# A helical minibinder against a bacterial polyketide cyclase

The target is a bacterial polyketide cyclase, or possibly one domain of it: MHETDTPHGFLISTQEFVPATADEFERVLRAPGSIAAWNELELSGPAGSGVPLDVGDAMEFTVNVGPLSFDYVMIVAARTSGVSFIQRTTKGFVDVTIEYSWKTQGVGTLVTVDAMYRLTGPLWWKKPATRAVARKFVRTASRNMRDMFSPRRSGGRGNSTFPDTHGCR

The starting design is a minibinder of 67 residues: KKKKKKKSSSSKSRRNAANKARAIIMLLASGNLSPEIKKALRNDEDLRDWLAEDDGEELDELEKALE

Modelled complex:
């Protein structure tokens, strides 16, 4: 995982090797509950229609801090079958673009996750704490994503991170 | 001594913490951290535990921002 300054914020980039084919990775990525599951999100709208995510589809969720609730919406901004899948914020105070890109590597798939945070307004000088929290978030989501495809999950009964791959239940 | 933990509570606690982490990013970027919100964030055990899981650097940075 590495972090890069940009003119308007920062980029967090990480890579994970998943023991699944690129087609299987893409199928799971596009399943309506998977991204929410590995990001530990609780969606506030319809969790899924059973239809694979495509350009224009929205993920809606409510973020809570103390007595306040904030609505947050991300859409699928673009995708190229077999190559990339991009989500972008359409509602919220922080503009975030998340790009998944992948390629076949050996018997598995090398997945790159690029989270670009764009900070707006005059308070960009507070971004060190924002980066720290964003780094923790990306690290946790990337680990959960990799663990979702782990072969030991089905054979090794015990502590499993994701007992359900589509956990809108 | 072994411990029995209710996994459903633990799973919900992690989702709550991650959800609040997203709010923190929004609030820090916008500067909308009232003293009441700062107090709520300081006292959130699930968020603090979630941020402290690794090396605690993330928790340290949040505490600086909440001062």
């Amino acid at each position: 995982m590495h972090e890069t300054d940009t003119p308007h914020g920062f980029l967090i980039s990480t890579q994970e090797f998943v023991p699944a084919t690129a087609d299987e990775f893409e199928r799971v990525l596009r399943a309506p509950g998977s991204i929410a599951a590995w990001n530990e999100l609780e969606l506030s709208g319809p969790a899924g229609s059973g239809v694979p995510l495509d350009v224009g589809d929205a993920m809606e969720f409510t973020v809570n801090v103390g007595p306040l609730s904030f609505d947050y919406v991300m859409i699928v901004a673009a995708r190229t079958s077999g190559v990339s899948f991009i989500q972008r914020t359409t509602k919220g105070f922080v503009d975030v673009t998340i790009e998944y890109s992948w390629k076949t590597q050996g018997v598995g798939t090398l997945v790159t996750v690029d989270a670009m945070y764009r900070l707006t307004g005059p308070l960009w000088w507070k971004k060190p704490a924002t980066r720290a929290v964003a780094r923790k978030f990306v690290r946790t989501a990337s680990r959960n994503m990799r663990d979702m495809f782990s072969p030991r999950r089905s054979g090794g009964r015990g502590n499993s991170t994701f007992p359900d791959t589509h956990g809108c239940r | 001594k072994k411990k029995k933990k209710k996994k459903s509570s633990s799973s919900k606690s992690r989702r709550n913490a991650a959800n609040k982490a997203r709010a923190i990013i929004m609030l820090l970027a916008s500067g909308n951290l009232s003293p009441e919100i700062k107090k709520a964030l300081r006292n959130d055990e699930d968020l603090r535990d979630w941020l402290a899981e690794d090396d605690g650097e993330e928790l340290d940075e949040l505490e600086k921002a909440l001062e």

The site on the target combines hydrophobic strand residues, including Phe61, Val63, Val65 and Phe70, with a helix bearing Ala132, Val133, Phe137 and the basic Arg135, Lys136 and Arg139. Beside them lies an acidic loop of Glu40, Leu41 and Glu42. The binder's first helix spans all three features, its second meets the strands, and its third and fourth face the target helix.

All structures and outcomes here are computed predictions, untested by experiment. Each mutant is made from the best design so far and compared with it.

## The first helix and the basic patch

The first mutant combines N19F and L27A in the binder's first helix, where Asn19 touches the target's Val63 and Leu27 its Phe70. The binder bearing both is predicted to underperform the starting design. Phe19 spreads over the target's Leu41, Phe61 and Val63, but Ala27 loses contact, and binder Arg22 gives up a hydrogen bond to the backbone of target Asn39. The losses may outweigh the added aromatic contact, though neither mutation can be blamed alone.

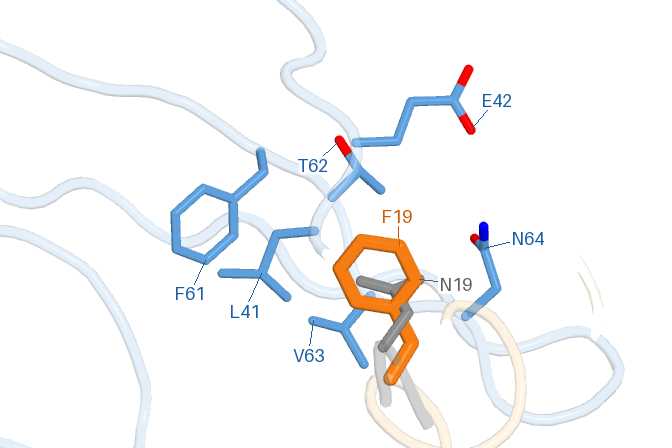
N19F, with the old side chain in gray, the new one in orange and target residues including Leu41, Phe61 and Val63 in blue. Only one of the repeated predictions is pictured each time, with dashes for its possible hydrogen bonds; the text goes by what most predictions agree on, which may be fewer bonds.

E58S replaces a fourth-helix glutamate that rests against the target's Ala132 and Lys136 and forms salt bridges with its Arg135 and Arg139. For this variant, the predicted strength of binding grows, and it becomes the best design so far. Ser58 forfeits the salt bridges but keeps the other contacts and adds target Val133, while binder Trp50 reaches target Thr140. A small side chain probably lets the helices fit together better, and exposed salt bridges often contribute little.

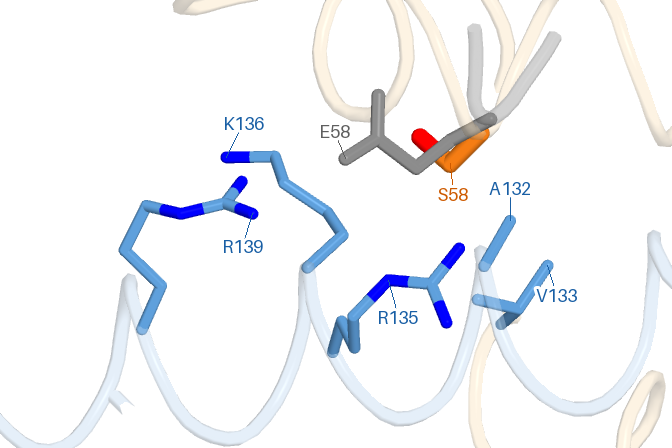
E58S beside the target's Ala132, Val133, Arg135, Lys136 and Arg139.

M26F alters a first-helix methionine lying among the target's Phe70, Tyr72, Phe93 and Val94. The variant is modelled as affinity-preserving and is not carried forward. The new ring only grazes target Phe93. Since the loss of contact costs so little, the methionine's exact fit may be unimportant.

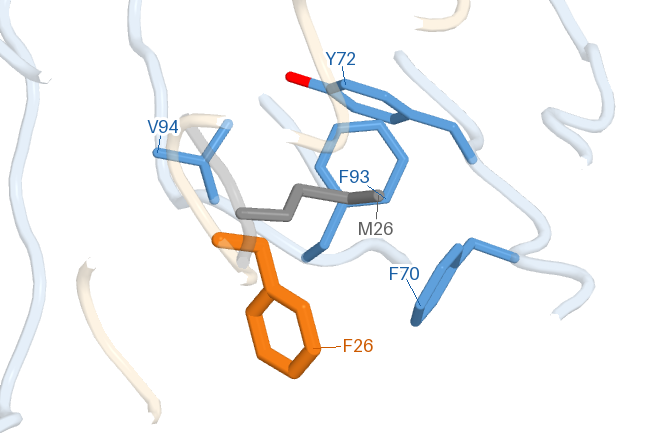
M26F with the target's Phe70, Tyr72, Phe93 and Val94.

The next mutant pairs R15N with L62M. Binder Arg15, in the first helix, lies along the target's acidic loop and forms a salt bridge with its Glu42; binder Leu62, in the fourth, brushes target Ala129. This binder is predicted to underperform the best design so far. Asn15 retains only target Glu40, Met62 meets target Val133, and the binder shifts on the site. The lost charge pair is a plausible cause, but the methionine could also contribute.

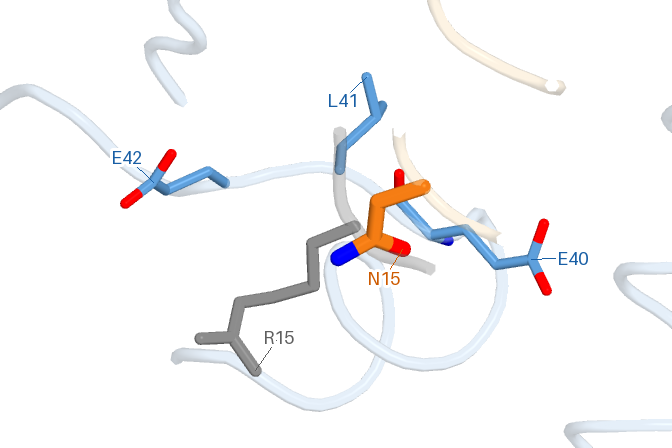
R15N beside the target's Glu40, Leu41 and Glu42.

K5L and L51H change Lys5, a first-helix residue with no lasting hold on the target, and Leu51, a third-helix residue in light contact with the target's Val133 and Lys136. The computed strength of binding shrinks sharply. The mutant cannot be placed reliably on the target, so its contacts offer no explanation. A polar histidine might disturb packing around the third helix, but the two mutations are not tested separately.

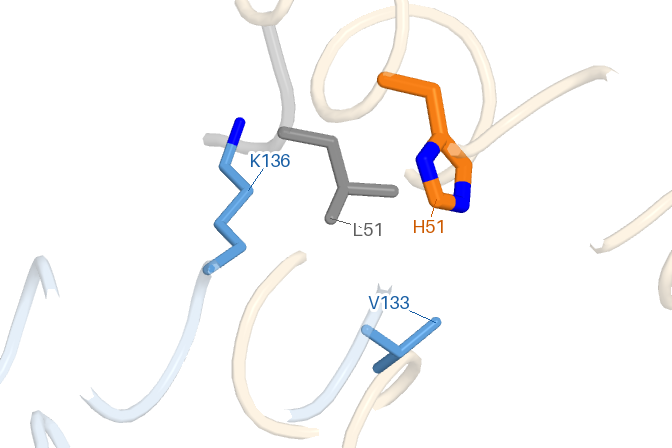
L51H with the target's Val133 and Lys136.

R22Q comes together with E61D. In the binder's first helix, Arg22 touches the target's Leu41, Phe61, Tyr72 and Phe137; in its fourth, Glu61 touches the target's Pro128, Ala129 and Ala132. The variant is modelled as strongly affinity-lowering. Gln22 hydrogen-bonds to target Tyr72 and trades target Phe61 for Val63, while Asp61 keeps only target Pro128. Binder Arg14 and Arg15 also lose their salt bridges to the acidic loop. Shortening both side chains may loosen separate parts of the interface at once.

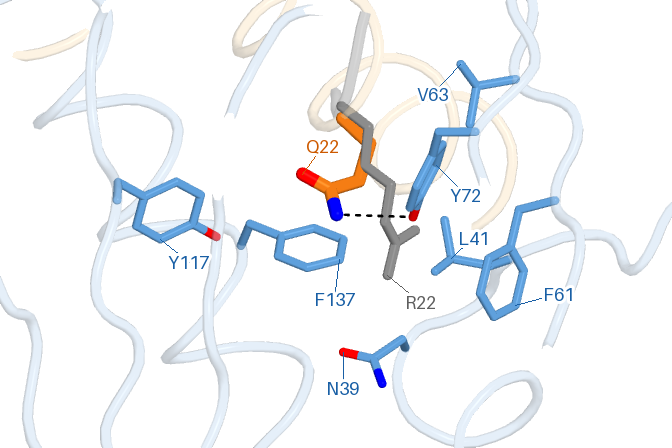
R22Q among target residues including Leu41, Phe61, Val63, Tyr72 and Phe137.

S58F places an aromatic ring where the binder's serine meets the target's Ala132, Val133 and Lys136. The binder bearing it is predicted to fall far short of the best design so far. Phe58 touches target Arg135 in place of Val133, and the distant salt bridge between binder Arg15 and target Glu42 disappears. Despite some new contacts elsewhere, bulk here seems to hinder the close approach that serine allows.

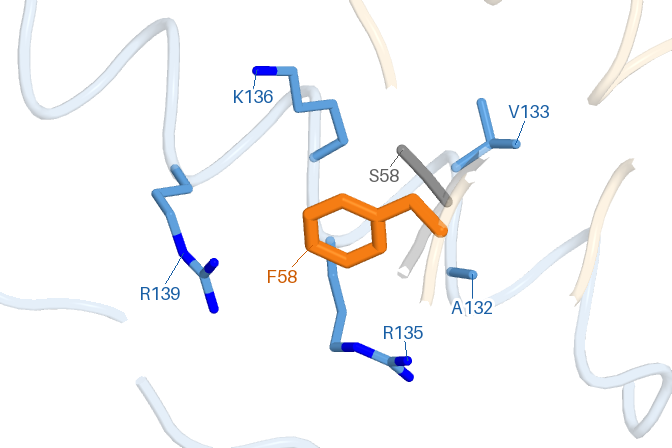
S58F against the target's Ala132, Val133, Arg135, Lys136 and Arg139.

## Between the acidic loop and the target helix

N19Q adds a methylene group to the first-helix asparagine that touches target Val63. The predicted strength of binding grows, and N19Q joins E58S in the best design so far. Gln19 lies against the target's Leu41 and Phe61 and hydrogen-bonds to the backbone of its Glu42 and Thr62. Binder Arg22 also gains hydrogen bonds to the target's Asn39 and Tyr72. The extra length probably brings the amide within reach of backbone groups, making bonds that the phenylalanine tried earlier cannot offer.

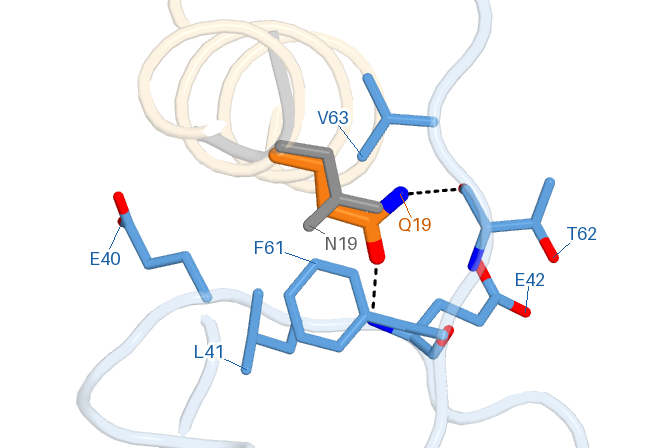
N19Q with target residues including Leu41, Glu42, Phe61 and Thr62.

I24A trims a first-helix isoleucine in contact with target Val133. The variant is modelled as affinity-lowering. Ala24 no longer holds on to the target, and neighbouring contacts rearrange. The branched side chain likely supplies hydrophobic cover for the valine that a methyl group is too small to provide.

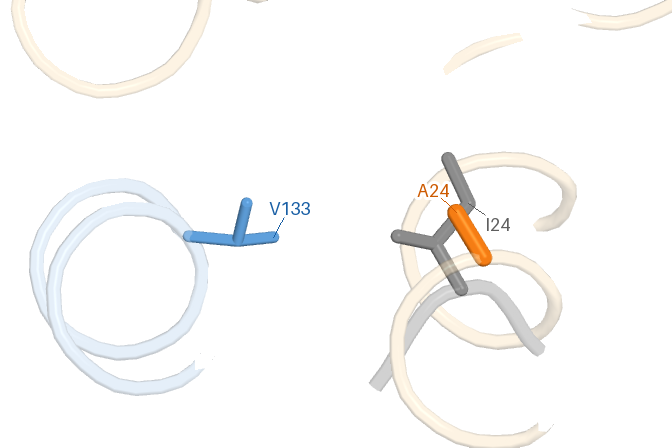
I24A beside the target's Val133.

N43D and W50Y are made together. Binder Asn43, in the second helix, has no regular partner on the target. Binder Trp50, in the third, touches the target's Lys136, Phe137 and Thr140, hydrogen-bonds to its Glu40, and bonds through its own backbone to that lysine. The binder bearing both mutations is predicted to outperform the best design so far, and both are carried forward.

Tyr50 preserves the hydrogen bonds and the lysine contact but leaves the target's Phe137 and Thr140, while Asp43 stays off the interface. These contacts do not explain the gain. A smaller ring may fit more easily, or the aspartate may help the binder's own fold.

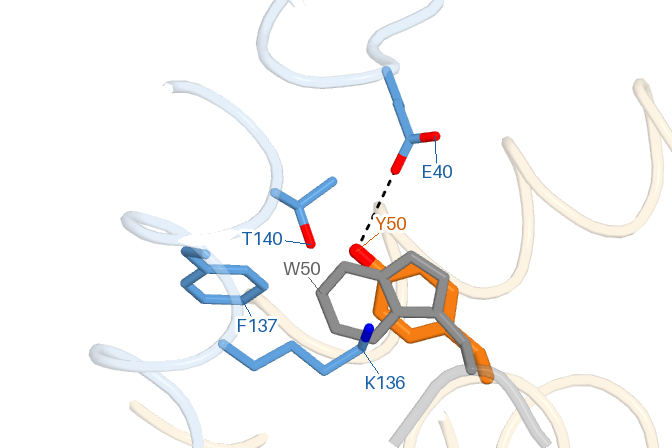
W50Y with the target's Glu40, Lys136, Phe137 and Thr140.

R22Q is now made alone. Binder Arg22 lies against the target's Leu41, Phe61 and Phe137, with hydrogen bonds to target Asn39 and, through its own backbone, to target Tyr72. The expected strength of binding shrinks greatly. Of these partners Gln22 keeps only the phenylalanines, and binder Tyr50 loses its bond to target Glu40. Arginine appears to suit this pocket by combining a long stem for packing with a polar tip, which would also fit the earlier double mutant.

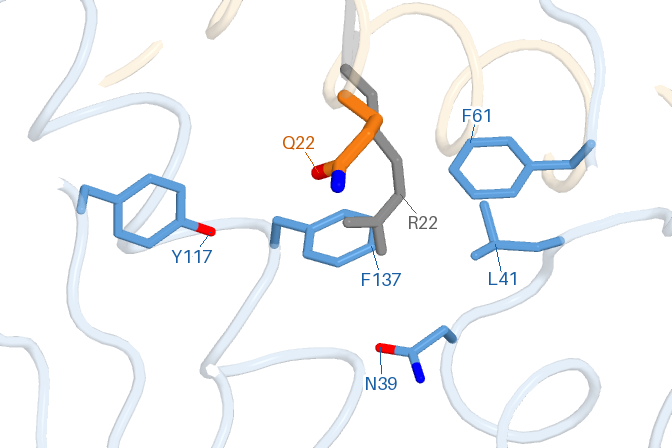
R22Q among the target's Asn39, Leu41, Phe61, Tyr117 and Phe137.

S58E restores the original glutamate where the binder's serine now touches the target's Ala132 and Val133. The variant is computed to be affinity-lowering. Glu58 recovers a salt bridge to target Arg139 and contact with target Lys136, but leaves Val133. Only serine, of the residues tried here, meets that target valine, suggesting that close fit matters more at this position than complementary charge.

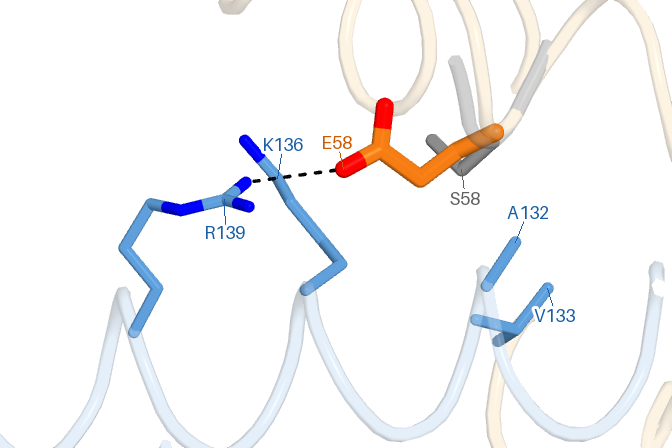
S58E beside the target's Ala132, Val133, Lys136 and Arg139.

## A binder loop and the target strands

D44N removes the charge from an aspartate in the loop between the binder's second and third helices, with no persistent target contact. The binder bearing it is predicted to underperform the best design so far by a wide margin. Asn44 is likewise off the interface, yet binder Gln19 and Arg22 both lose target Phe61. The effect is presumably indirect: aspartates often cap helices or stabilize turns, and this one may help hold the binder in shape.

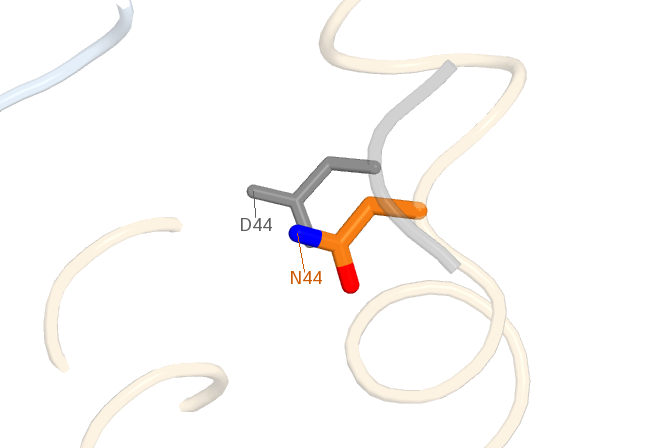
D44N, with no target residue near enough to be drawn.

K20A shortens a first-helix lysine that leans on target Val63. For this variant, the modelled strength of binding drops steeply. Binder Ala20 and Ala23 now meet target Val65, while binder Gln19 loses its bond to the backbone of target Glu42 and, along with binder Arg22, its contact with target Phe61. The lysine's long aliphatic stem may keep the first helix in register on the strands.

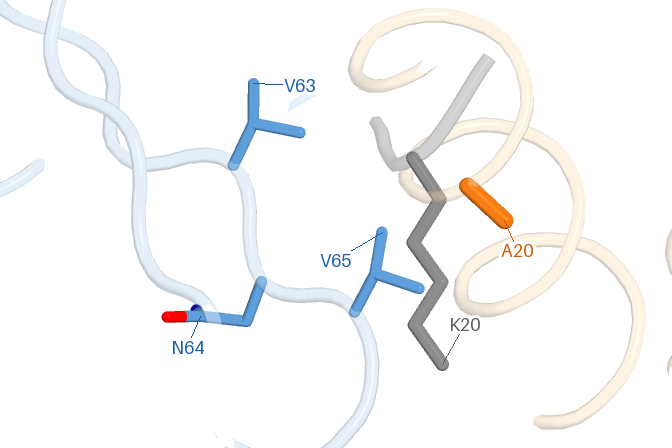
K20A with the target's Val63, Asn64 and Val65.

M26F returns in a setting where binder Met26 touches the target's Phe70 and Lys91. The variant is predicted to be affinity-preserving, and methionine stays. This time the ring keeps both partners and adds the target's Tyr72, Thr89 and Val94, although binder Leu27 moves from target Phe70 to Leu68. Phenylalanine thus makes little difference whether its contacts are sparse or extensive, which suggests a position tolerant of either hydrophobic residue.

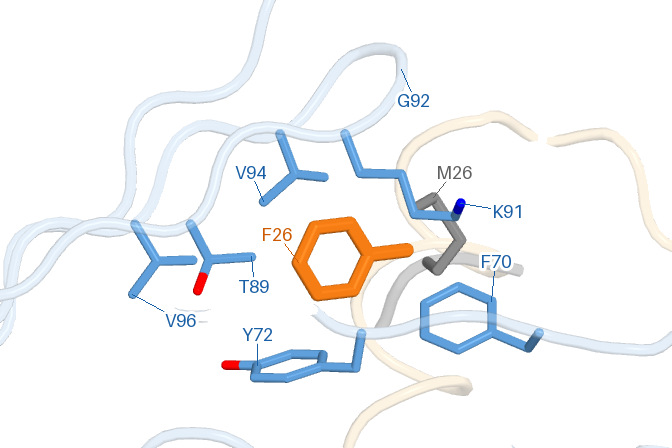
M26F among target residues including Phe70, Tyr72, Thr89, Lys91 and Val94.

Q19D puts a shorter, charged side chain in place of the binder glutamine that touches the target's Leu41 and Phe61 and bonds to the backbone of its Glu42. This binder is expected to perform far below the best design so far. Asp19 loses all those interactions and touches only target Val63, as the original asparagine does. It probably lacks the reach, and its carboxylate, unable to donate a hydrogen bond, may also be repelled by the acidic loop.

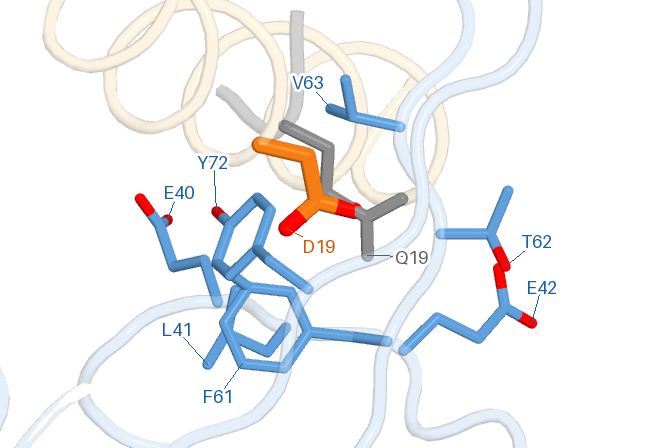
Q19D with target residues including Glu40, Leu41, Glu42, Phe61 and Val63.

I37S changes a second-helix isoleucine that covers the target's Pro67 and Leu68. The predicted strength of binding shrinks greatly. Ser37 makes only glancing contact with target Leu68, and binder Gln19 and Arg22 slip off target Phe61. The isoleucine likely serves as a hydrophobic anchor at the edge of the site, steadying the first helix as well.

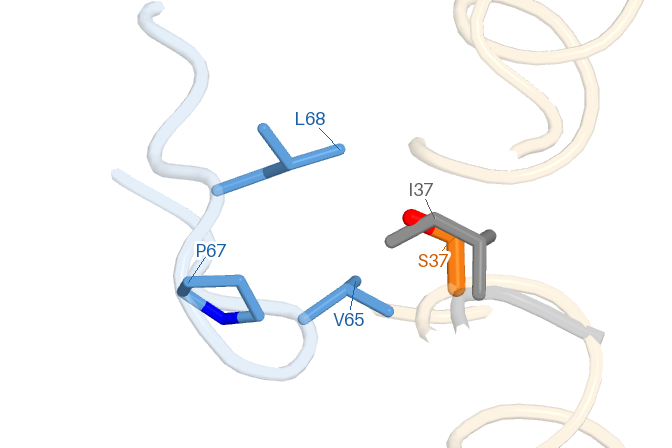
I37S beside the target's Val65, Pro67 and Leu68.

## The whole interface

The best design overall carries N19Q, N43D, W50Y and E58S: KKKKKKKSSSSKSRRNAAQKARAIIMLLASGNLSPEIKKALRDDEDLRDYLAEDDGESLDELEKALE

It is predicted to bind far better than the starting design, and its interface is modelled with confidence.

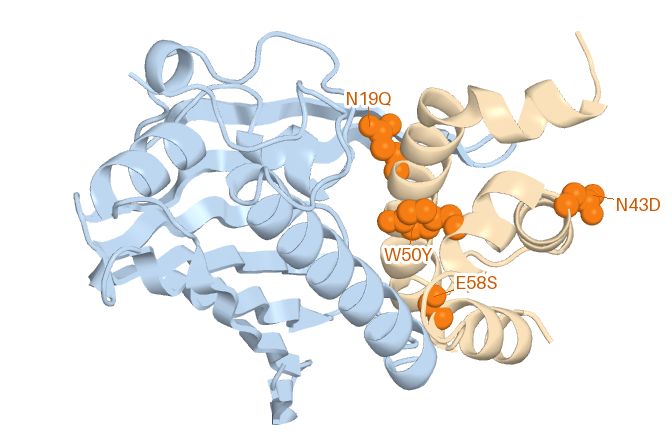
The final complex, with the target in pale blue, the binder in pale orange and the side chains that differ from the start as orange spheres.

The predictions favor a binder whose first helix carries long side chains with polar tips: glutamine at 19 to reach the backbone of the acidic loop, lysine at 20 against target Val63, and arginine at 22 among the target's Asn39, Phe61 and Phe137. Hydrophobic support comes from binder Ile24 on target Val133 and binder Ile37 on the target's Pro67 and Leu68. Binder Ile25 also makes broad hydrophobic contact, though it is never varied, and position 26 accepts methionine or phenylalanine.

Facing the target helix, the predictions favor a small residue such as serine at binder position 58, with salt bridges to the basic patch left to the binder's Glu53, Asp54 and Glu57. Tyr50 and Asp43 in the binder are supported only as a pair, and its Asp44 is worth keeping despite lying outside the interface.

The changes to avoid, by these predictions, are glutamate or a bulky ring at 58, aspartate at 19, asparagine at 44, and shorter side chains at 20, 22, 24 or 37. Replacing the binder's Arg15, Leu27, Leu51 or Glu61 also calls for caution, although that evidence comes only from double mutants.